# Nanobody design against a Burkholderiales DUF995 domain-containing protein

The starting nanobody covers a surface of strands and loops on this DUF995 domain-containing protein. Aromatic and glycine-rich patches lie beside a cluster of charges, and the target's N-terminal segment runs nearby. All structures and binding effects here come from computation, with none measured.

Target sequence: MKKLIATGLLAGAAFGALAQTAAPAQNFPDGAVAPTAADIRGRLAGKIFTVKLADGGNWRWEYRDDGYFFFNSGGFKDSGKWRTEDGRLCHNGRKVGDSCNSVMEHSNTLHMKRDSGEIVKFEPQ

Starting nanobody: QVQLVETGGGLVQPGGSLRLSCTASGFTFSEFEMTWYRQAPGKQRELVAVISRSGSRTNYTDSVRGRFTISRDNTKNMVYLQMNSLKPEDTAVYYCNVLDFKSWGQGTQVTVSS

A model of the two together, with the target as the first chain:
Amino acid sequence: MKKLIATGLLAGAAFGALAQTAAPAQNFPDGAVAPTAADIRGRLAGKIFTVKLADGGNWRWEYRDDGYFFFNSGGFKDSGKWRTEDGRLCHNGRKVGDSCNSVMEHSNTLHMKRDSGEIVKFEPQ
Amino acid sequence: QVQLVETGGGLVQPGGSLRLSCTASGFTFSEFEMTWYRQAPGKQRELVAVISRSGSRTNYTDSVRGRFTISRDNTKNMVYLQMNSLKPEDTAVYYCNVLDFKSWGQGTQVTVSS
Repeated sequence: MKKLIATGLLAGAAFGALAQTAAPAQNFPDGAVAPTAADIRGRLAGKIFTVKLADGGNWRWEYRDDGYFFFNSGGFKDSGKWRTEDGRLCHNGRKVGDSCNSVMEHSNTLHMKRDSGEIVKFEPQ
Repeated sequence: QVQLVETGGGLVQPGGSLRLSCTASGFTFSEFEMTWYRQAPGKQRELVAVISRSGSRTNYTDSVRGRFTISRDNTKNMVYLQMNSLKPEDTAVYYCNVLDFKSWGQGTQVTVSS
């Protein structure tokens, strides 16, 4: 069964009912697979990614082979240790604390579920 | 040095209303989506509401939809939760946070009846 990923358009409407209802939780793309801890590490280590958010924000994530990450949203920076588990990417940020997110691979791209349910992609720089 | 200070909790009767406030510092407030969570005794902390950076988009957990309203004031670095038609099951410590952040303030206690 194929699931059409109909992201409710983030209409960008400044006003109205869309502001009252954020997009519902999104599903990972059809055909996405849960990567192993090693797959996630191999994809991220030593590289820098851009993550674009549905509300227009952009995140820069840098993952180093030595287990440190660096995060920058433009107006906020954090860093700390990162680690992987099967199907999960975890960050222990000095400012934001420790958390893990579910991830899946699709089309050579790592997708991550935010706490809101929004699915975002790690786009290589 | 992310700091989050929740206020406005208290004891109310069922059907009553409360407005919670959250003051945030240590980051550029207008660049981040903000949330309210709550934690009832013996339960895990749960997401209650989320608001986009501009305030133009919101979402709620089903149990509060239509009763609670999240809002923000980017000029004051504040997030609010207007809680109407309160029920005993809304009794919890309420926390604000930046979406996806795990640094928590002390929260504010909301107790509905009894």

Numbering runs sequentially along each chain and follows no antibody scheme. Every replacement is in the nanobody, and each step is compared with the best design so far.

## 1. Phe32 to Asn, Arg53 to Val

Phe32 in CDR1 rests on target Ser73 and Phe76, while Arg53 in CDR2 forms a salt bridge and hydrogen bond with target Asp55. Replacing both is expected to reduce affinity. No reliable pose emerges, perhaps because an aromatic contact and a charge pair disappear together.

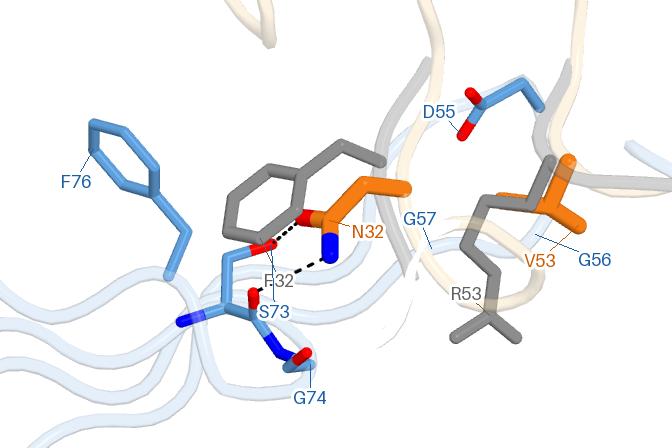
Phe32 to Asn and Arg53 to Val near target Asp55, Ser73 and Phe76, with old side chains gray, new ones orange and target residues blue. The close-ups each come from a single predicted structure, whose polar contacts are dashed; the text goes by what most predictions agree on, which may be fewer bonds.

## 2. Arg53 to Ser, Leu99 to Asp

Arg53 pairs with target Asp55, and Leu99 in CDR3 lies against target Arg114, Asp115 and Ser116. The expected reduction in affinity is large, and placement becomes uncertain. Serine cannot keep the salt bridge, and aspartate may be repelled by Asp115.

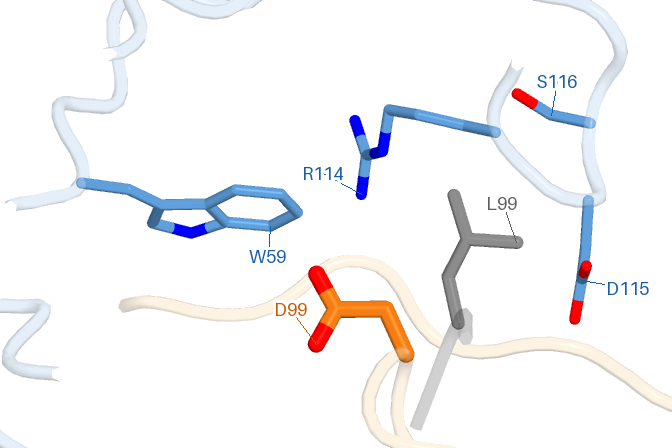
Leu99 to Asp, laid onto the earlier pose, with target Arg114, Asp115 and Ser116.

## 3. Leu99 to Trp

This replacement alone enlarges the residue touching target Arg114 to Ser116. It is expected to reduce affinity sharply. The model finds no dependable pose, suggesting that an indole ring fits poorly where leucine sits.

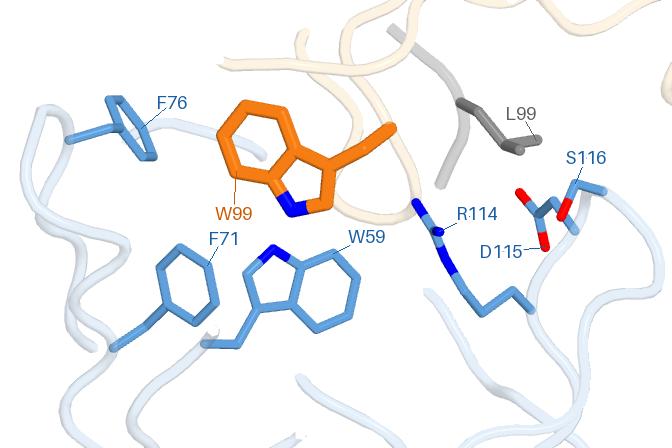
Leu99 to Trp near target Trp59, Arg114 and Asp115.

## 4. Glu31 to Tyr, Thr58 to Ile, Asn59 to Leu

Glu31 in CDR1 hydrogen-bonds to the backbone of target Gly75. In CDR2, Thr58 shares a backbone hydrogen bond with target Thr21, and Asn59 grazes target Gln20. Together the replacements are expected to enhance affinity, and all are carried forward.

Tyr31 lies on target Gly74 and Gly75, Leu59 meets target Ala22 and Ala23, and Ile58 makes only light contact. Glycines expose flat backbone that suits a ring, and alanines suit a nonpolar partner, though individual contributions are unresolved.

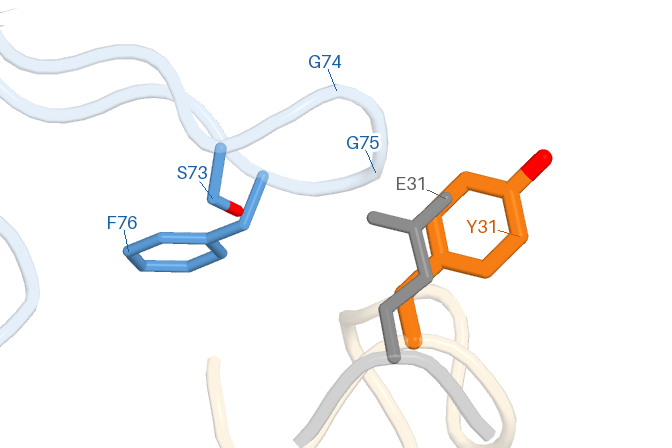
Glu31 to Tyr beside target Gly74, Gly75 and Phe76.

## 5. Arg53 to Tyr, Ile58 to Pro, Leu59 to Ile

Arg53 holds target Asp55, Ile58 brushes target Gln20 to Ala22, and Leu59 covers target Ala22 and Ala23. Affinity is expected to fall steeply, and the binding position is unresolved. The charge pair is again removed, and proline may also distort the nanobody's strand.

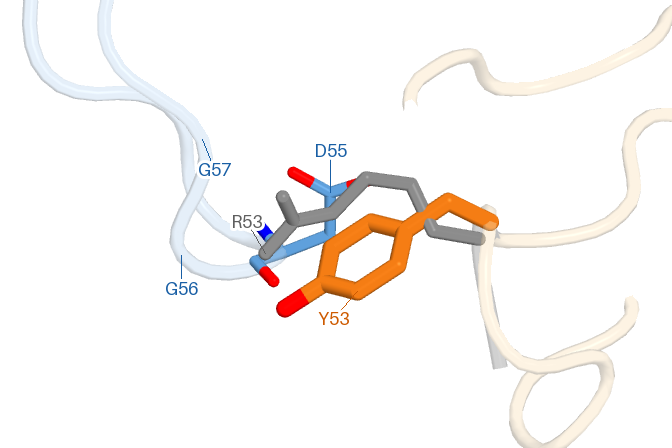
Arg53 to Tyr, laid onto the earlier pose, with target Asp55, Gly56 and Gly57.

## 6. Phe32 to Leu, Leu59 to Tyr, Lys102 to Thr

Phe32 contacts target Ser73 and Phe76, and Leu59 the target's alanines. Lys102 in CDR3 touches target Ser99 and pairs with target Asp115. This combination is expected to reduce affinity greatly. Without a trustworthy pose, the lost ring at 32 is only one candidate cause.

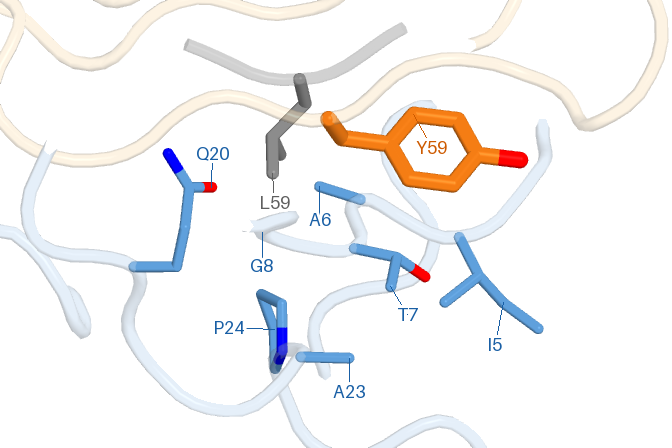
Leu59 to Tyr near target Ile5, Ala6 and Ala23.

## 7. Arg57 to Tyr, Leu99 to Tyr

Arg57 in CDR2 has no lasting contact, whereas Leu99 sits on target Arg114 to Ser116. A large drop in affinity is expected. The complex cannot be placed reliably, echoing step 3 and suggesting that position 99 resists large rings.

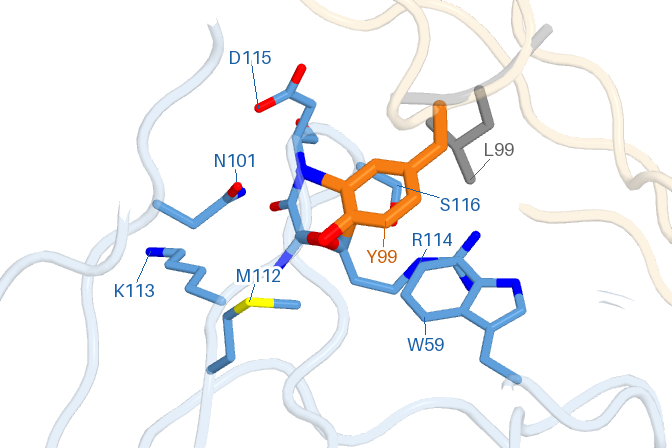
Leu99 to Tyr near target Arg114, Asp115 and Ser116.

## 8. Glu33 to Tyr, Leu99 to Pro, Asp100 to Glu

Glu33 in CDR1 and Asp100 in CDR3 both form salt bridges with target Arg114, despite nearby target acids, and Leu99 rests against it. The replacements are expected to reduce affinity severely. No clear pose remains, plausibly because Arg114's partners all change at once.

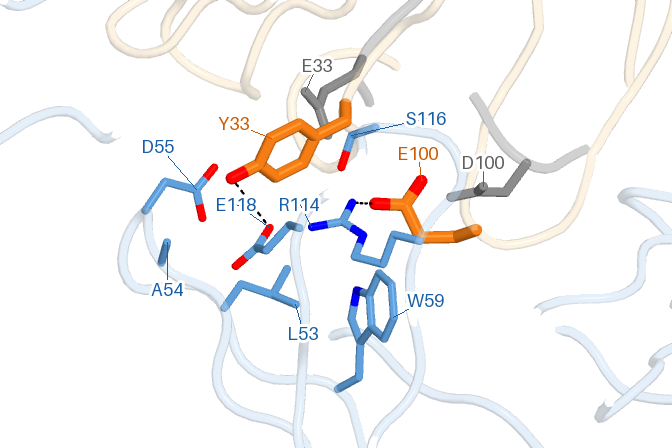
Asp100 to Glu and Glu33 to Tyr near target Asp55, Arg114 and Glu118.

## 9. Ser52 to Glu, Ile58 to Arg

In CDR2, Ser52 skims target Asp55, and Ile58 skims target Gln20 to Ala22. Lower affinity is expected. Arg58 makes a backbone hydrogen bond with target Thr21, and nanobody Tyr37 gains a hydrogen bond to target Asp115. However, Glu52 presses against Asp55, where repulsion may outweigh those gains.

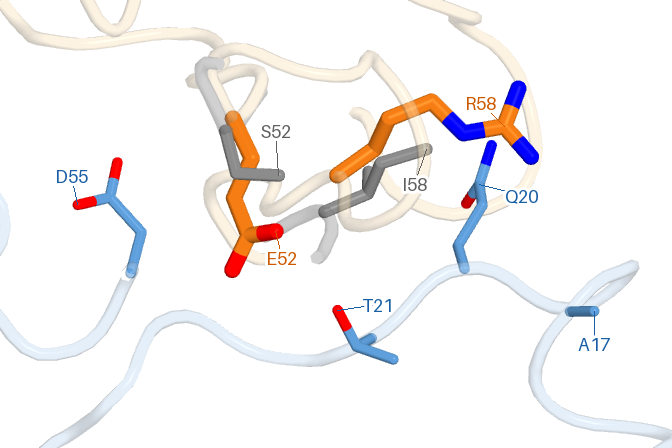
Ile58 to Arg and Ser52 to Glu with target Gln20, Thr21 and Asp55.

## 10. Phe32 to Asn, Arg57 to Lys

Phe32 lies against target Ser73 and Phe76, and Arg57 has no steady partner. The pair is expected to reduce affinity substantially, leaving the pose in doubt. Since lysine preserves the charge at 57, losing the aromatic ring is the likelier cause.

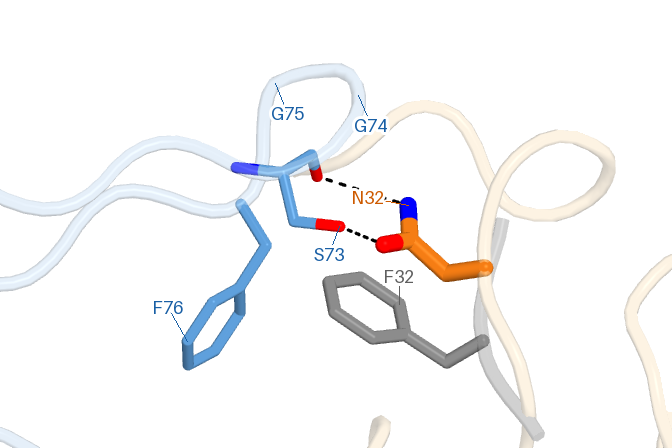
Phe32 to Asn beside target Ser73 and Phe76.

## 11. Ile58 to Arg, Asp100 to Gly

Ile58 lightly touches the target, while Asp100 pairs with target Arg114 and hydrogen-bonds to the backbone of target Asp115. Expected affinity drops heavily, and no convincing pose is found. Arg58 allowed a defined pose in step 9, so the missing carboxylate or a looser CDR3 is more probably responsible.

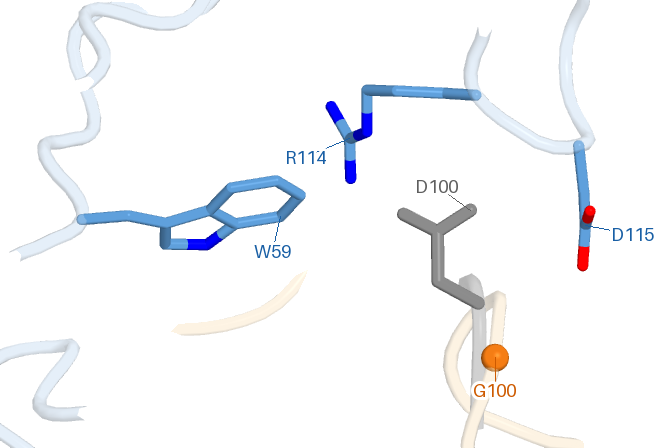
Asp100 to Gly, laid onto the earlier pose, with target Trp59, Arg114 and Asp115.

## 12. Gly26 to Trp, Lys102 to Pro

Gly26 in CDR1 just reaches target Phe76, and Lys102 contacts target Ser99 and Asp115. These replacements are expected to enhance affinity, and both are kept.

The pose shifts. Trp26 lies against target Lys95, nanobody Val2 forms a backbone hydrogen bond with that lysine, and Tyr31 reaches target Phe76. Pro102 makes only glancing contact, nanobody Thr28 leaves target Gly75, and nanobody Phe101 leaves Phe76. Tryptophan suits lysine's long hydrocarbon chain and proline may stiffen CDR3, but neither is tested alone.

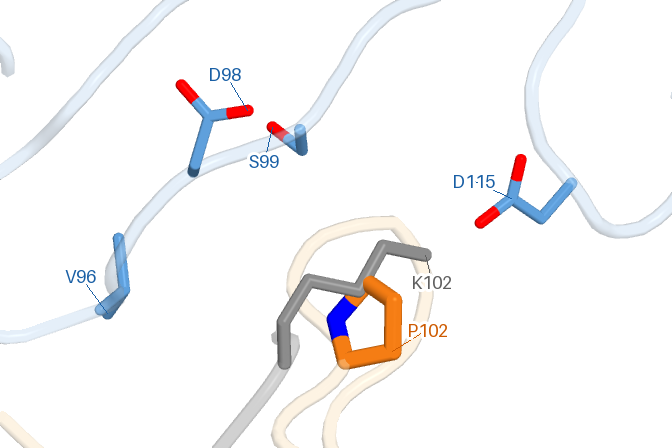
Lys102 to Pro near target Val96, Ser99 and Asp115.

## 13. Tyr31 to Trp, Val50 to Leu, Phe101 to Leu

Tyr31 covers target Gly74 to Phe76, and Val50 in CDR2 grazes target Leu4 and Ser116. Phe101 in CDR3 nestles among target Trp59, Trp61, Phe71 and Val96. A marked reduction in affinity is expected, with no secure pose. Leucine may underfill that aromatic pocket, although both other replacements add bulk that could interfere.

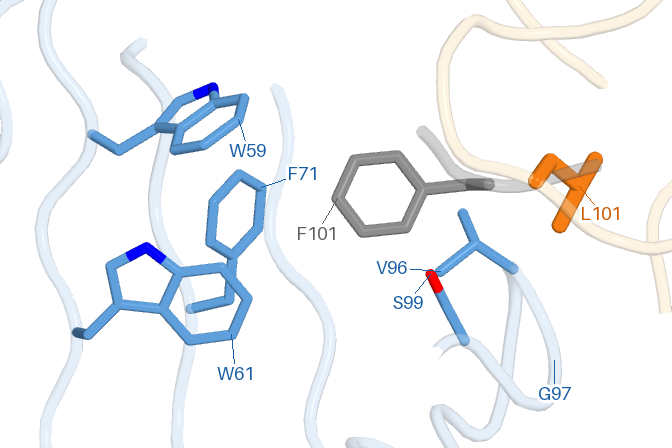
Phe101 to Leu among target Trp59, Trp61, Phe71 and Val96.

## 14. Ser56 to Asn

Ser56 in CDR2 has no persistent target contact. Asparagine here is expected to enhance affinity and joins the best design so far. Its backbone hydrogen-bonds with that of target Leu9, and Arg53 gains a backbone hydrogen bond to target Asp55. Because these involve the main chain, asparagine may act through loop shape.

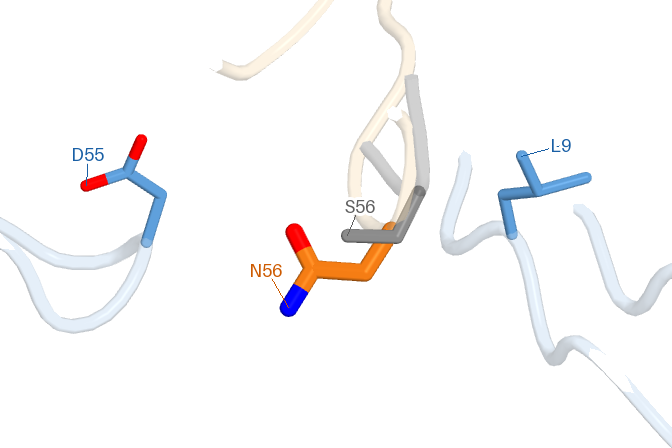
Ser56 to Asn with target Leu9 and Asp55.

## 15. Tyr31 to Ser, Asn56 to Ser, Leu59 to Asn

Tyr31 hydrogen-bonds with target Ser73 and covers target Gly74 to Phe76. Asn56 bonds with target Leu9, and Leu59 now lies on target Leu4 to Ala6. The set is expected to reduce affinity strongly.

The pose moves, leaving Ser31 grazing target Gly75, Ser56 without a partner and Asn59 on target Ala23. Nanobody Ser52 and Arg53 also lose contacts with target Asp55. Weakening both loops together probably explains the size of the loss.

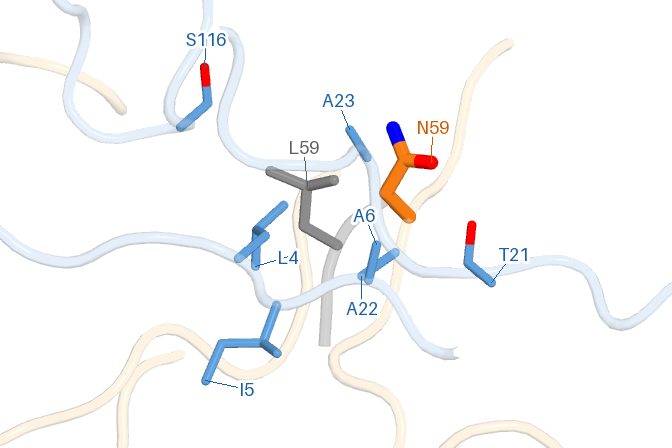
Leu59 to Asn near target Leu4, Ile5, Ala6 and Ala23.

## 16. Leu59 to Asn

Only Leu59, resting on target Leu4, Ile5 and Ala6, changes here. Affinity is expected to decline. Asn59 retains just Leu4, and Ile58 loses a backbone hydrogen bond with target Thr7, despite new CDR3 contacts with target Trp59. This nonpolar stretch appears to prefer leucine to a polar amide.

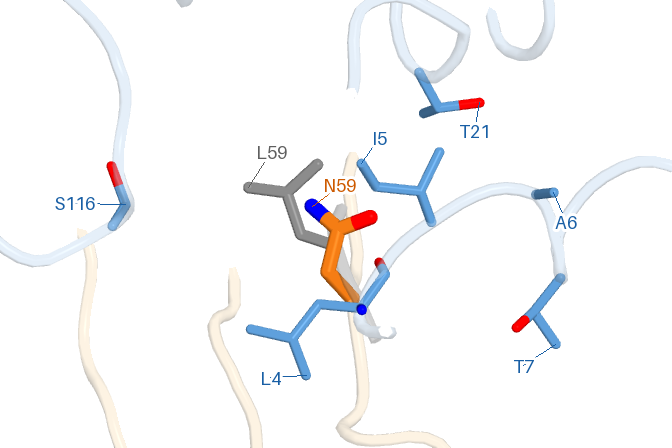
Leu59 to Asn beside target Leu4, Ile5, Ala6 and Thr7.

## 17. Thr28 to Asp, Ser54 to Asn

Neither Thr28 in CDR1 nor Ser54 in CDR2 holds a steady contact. The pair is expected to enhance affinity and is carried forward. Neither new residue engages the target, and Leu59 loses contact with target Ile5, so the contacts do not explain the gain.

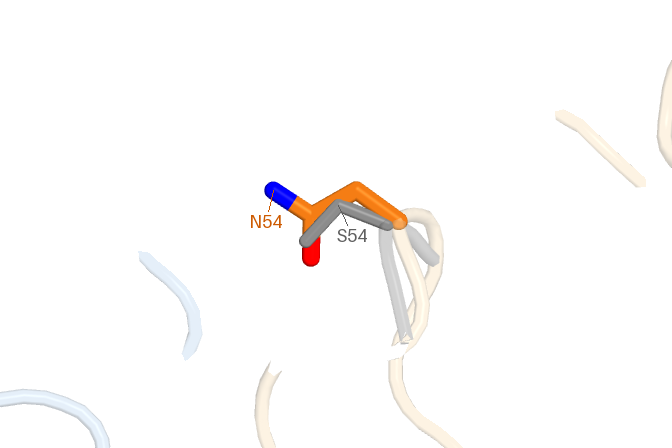
Ser54 to Asn, with no target residue close enough to draw.

## 18. Arg57 to Phe, Leu59 to Asn

Arg57 now lies against target Ala22, Ala54 and Asp55, and Leu59 against target Leu4, Ala6 and Ala22. Replacing them is expected to reduce affinity. Phe57 touches target Thr21 and Asp55, while Asn59 meets target Leu4, Ile5 and Ala22 and hydrogen-bonds to the Ile5 backbone. That bond may not repay the loss of leucine's nonpolar surface or of the positive charge near Asp55.

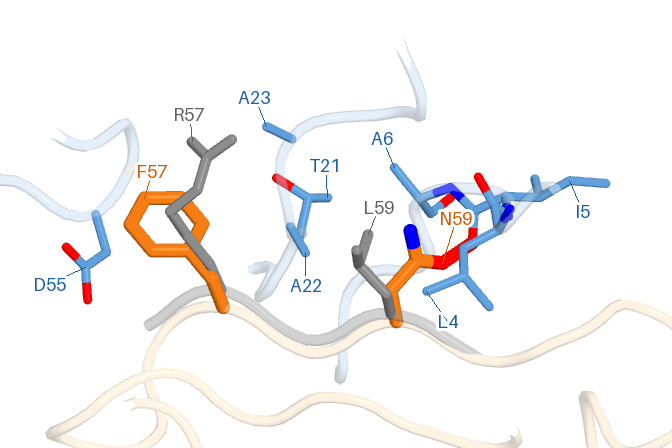
Arg57 to Phe and Leu59 to Asn near target Leu4, Ile5, Ala22 and Asp55.

## What this target wants from a binder

The best design comes from step 17 and carries Trp26, Asp28, Tyr31, Asn54, Asn56, Ile58, Leu59 and Pro102. It is expected to bind far more tightly than the starting nanobody, and its interface is modelled with confidence.

Final nanobody: QVQLVETGGGLVQPGGSLRLSCTASWFDFSYFEMTWYRQAPGKQRELVAVISRNGNRILYTDSVRGRFTISRDNTKNMVYLQMNSLKPEDTAVYYCNVLDFPSWGQGTQVTVSS

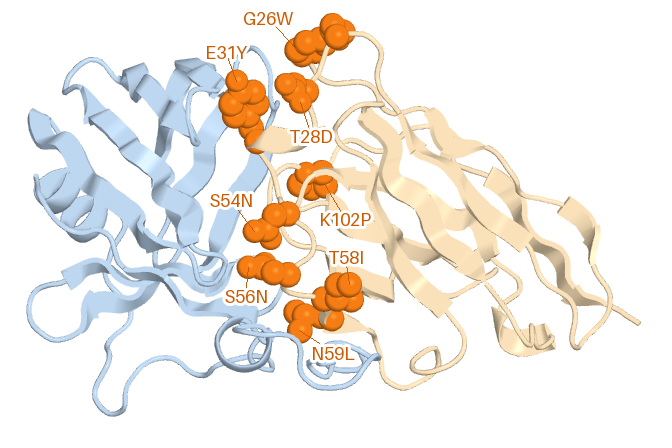
The final complex, with the target pale blue, the nanobody pale orange and side chains that differ from the start as orange spheres.

The predictions favor aromatic side chains at nanobody positions 31, 32 and 101, covering the target's glycine turn and the patch of Trp61, Phe71 and Phe76. They favor Arg53 opposite target Asp55, and Glu33 and Asp100 opposite target Arg114. Trp26 against target Lys95, paired with Pro102, also scores well. Most of these preferences rest on combined replacements.

Single replacements give firmer support for leucine over tryptophan at 99, leucine over asparagine at 59 against the target's N-terminal segment, and asparagine over serine at 56, although the bond to target Leu9 is absent from the final model.

The predictions argue against large rings at 99, a further acid beside target Asp55, removing the central salt bridges, and trading the interface's aromatic residues for smaller ones.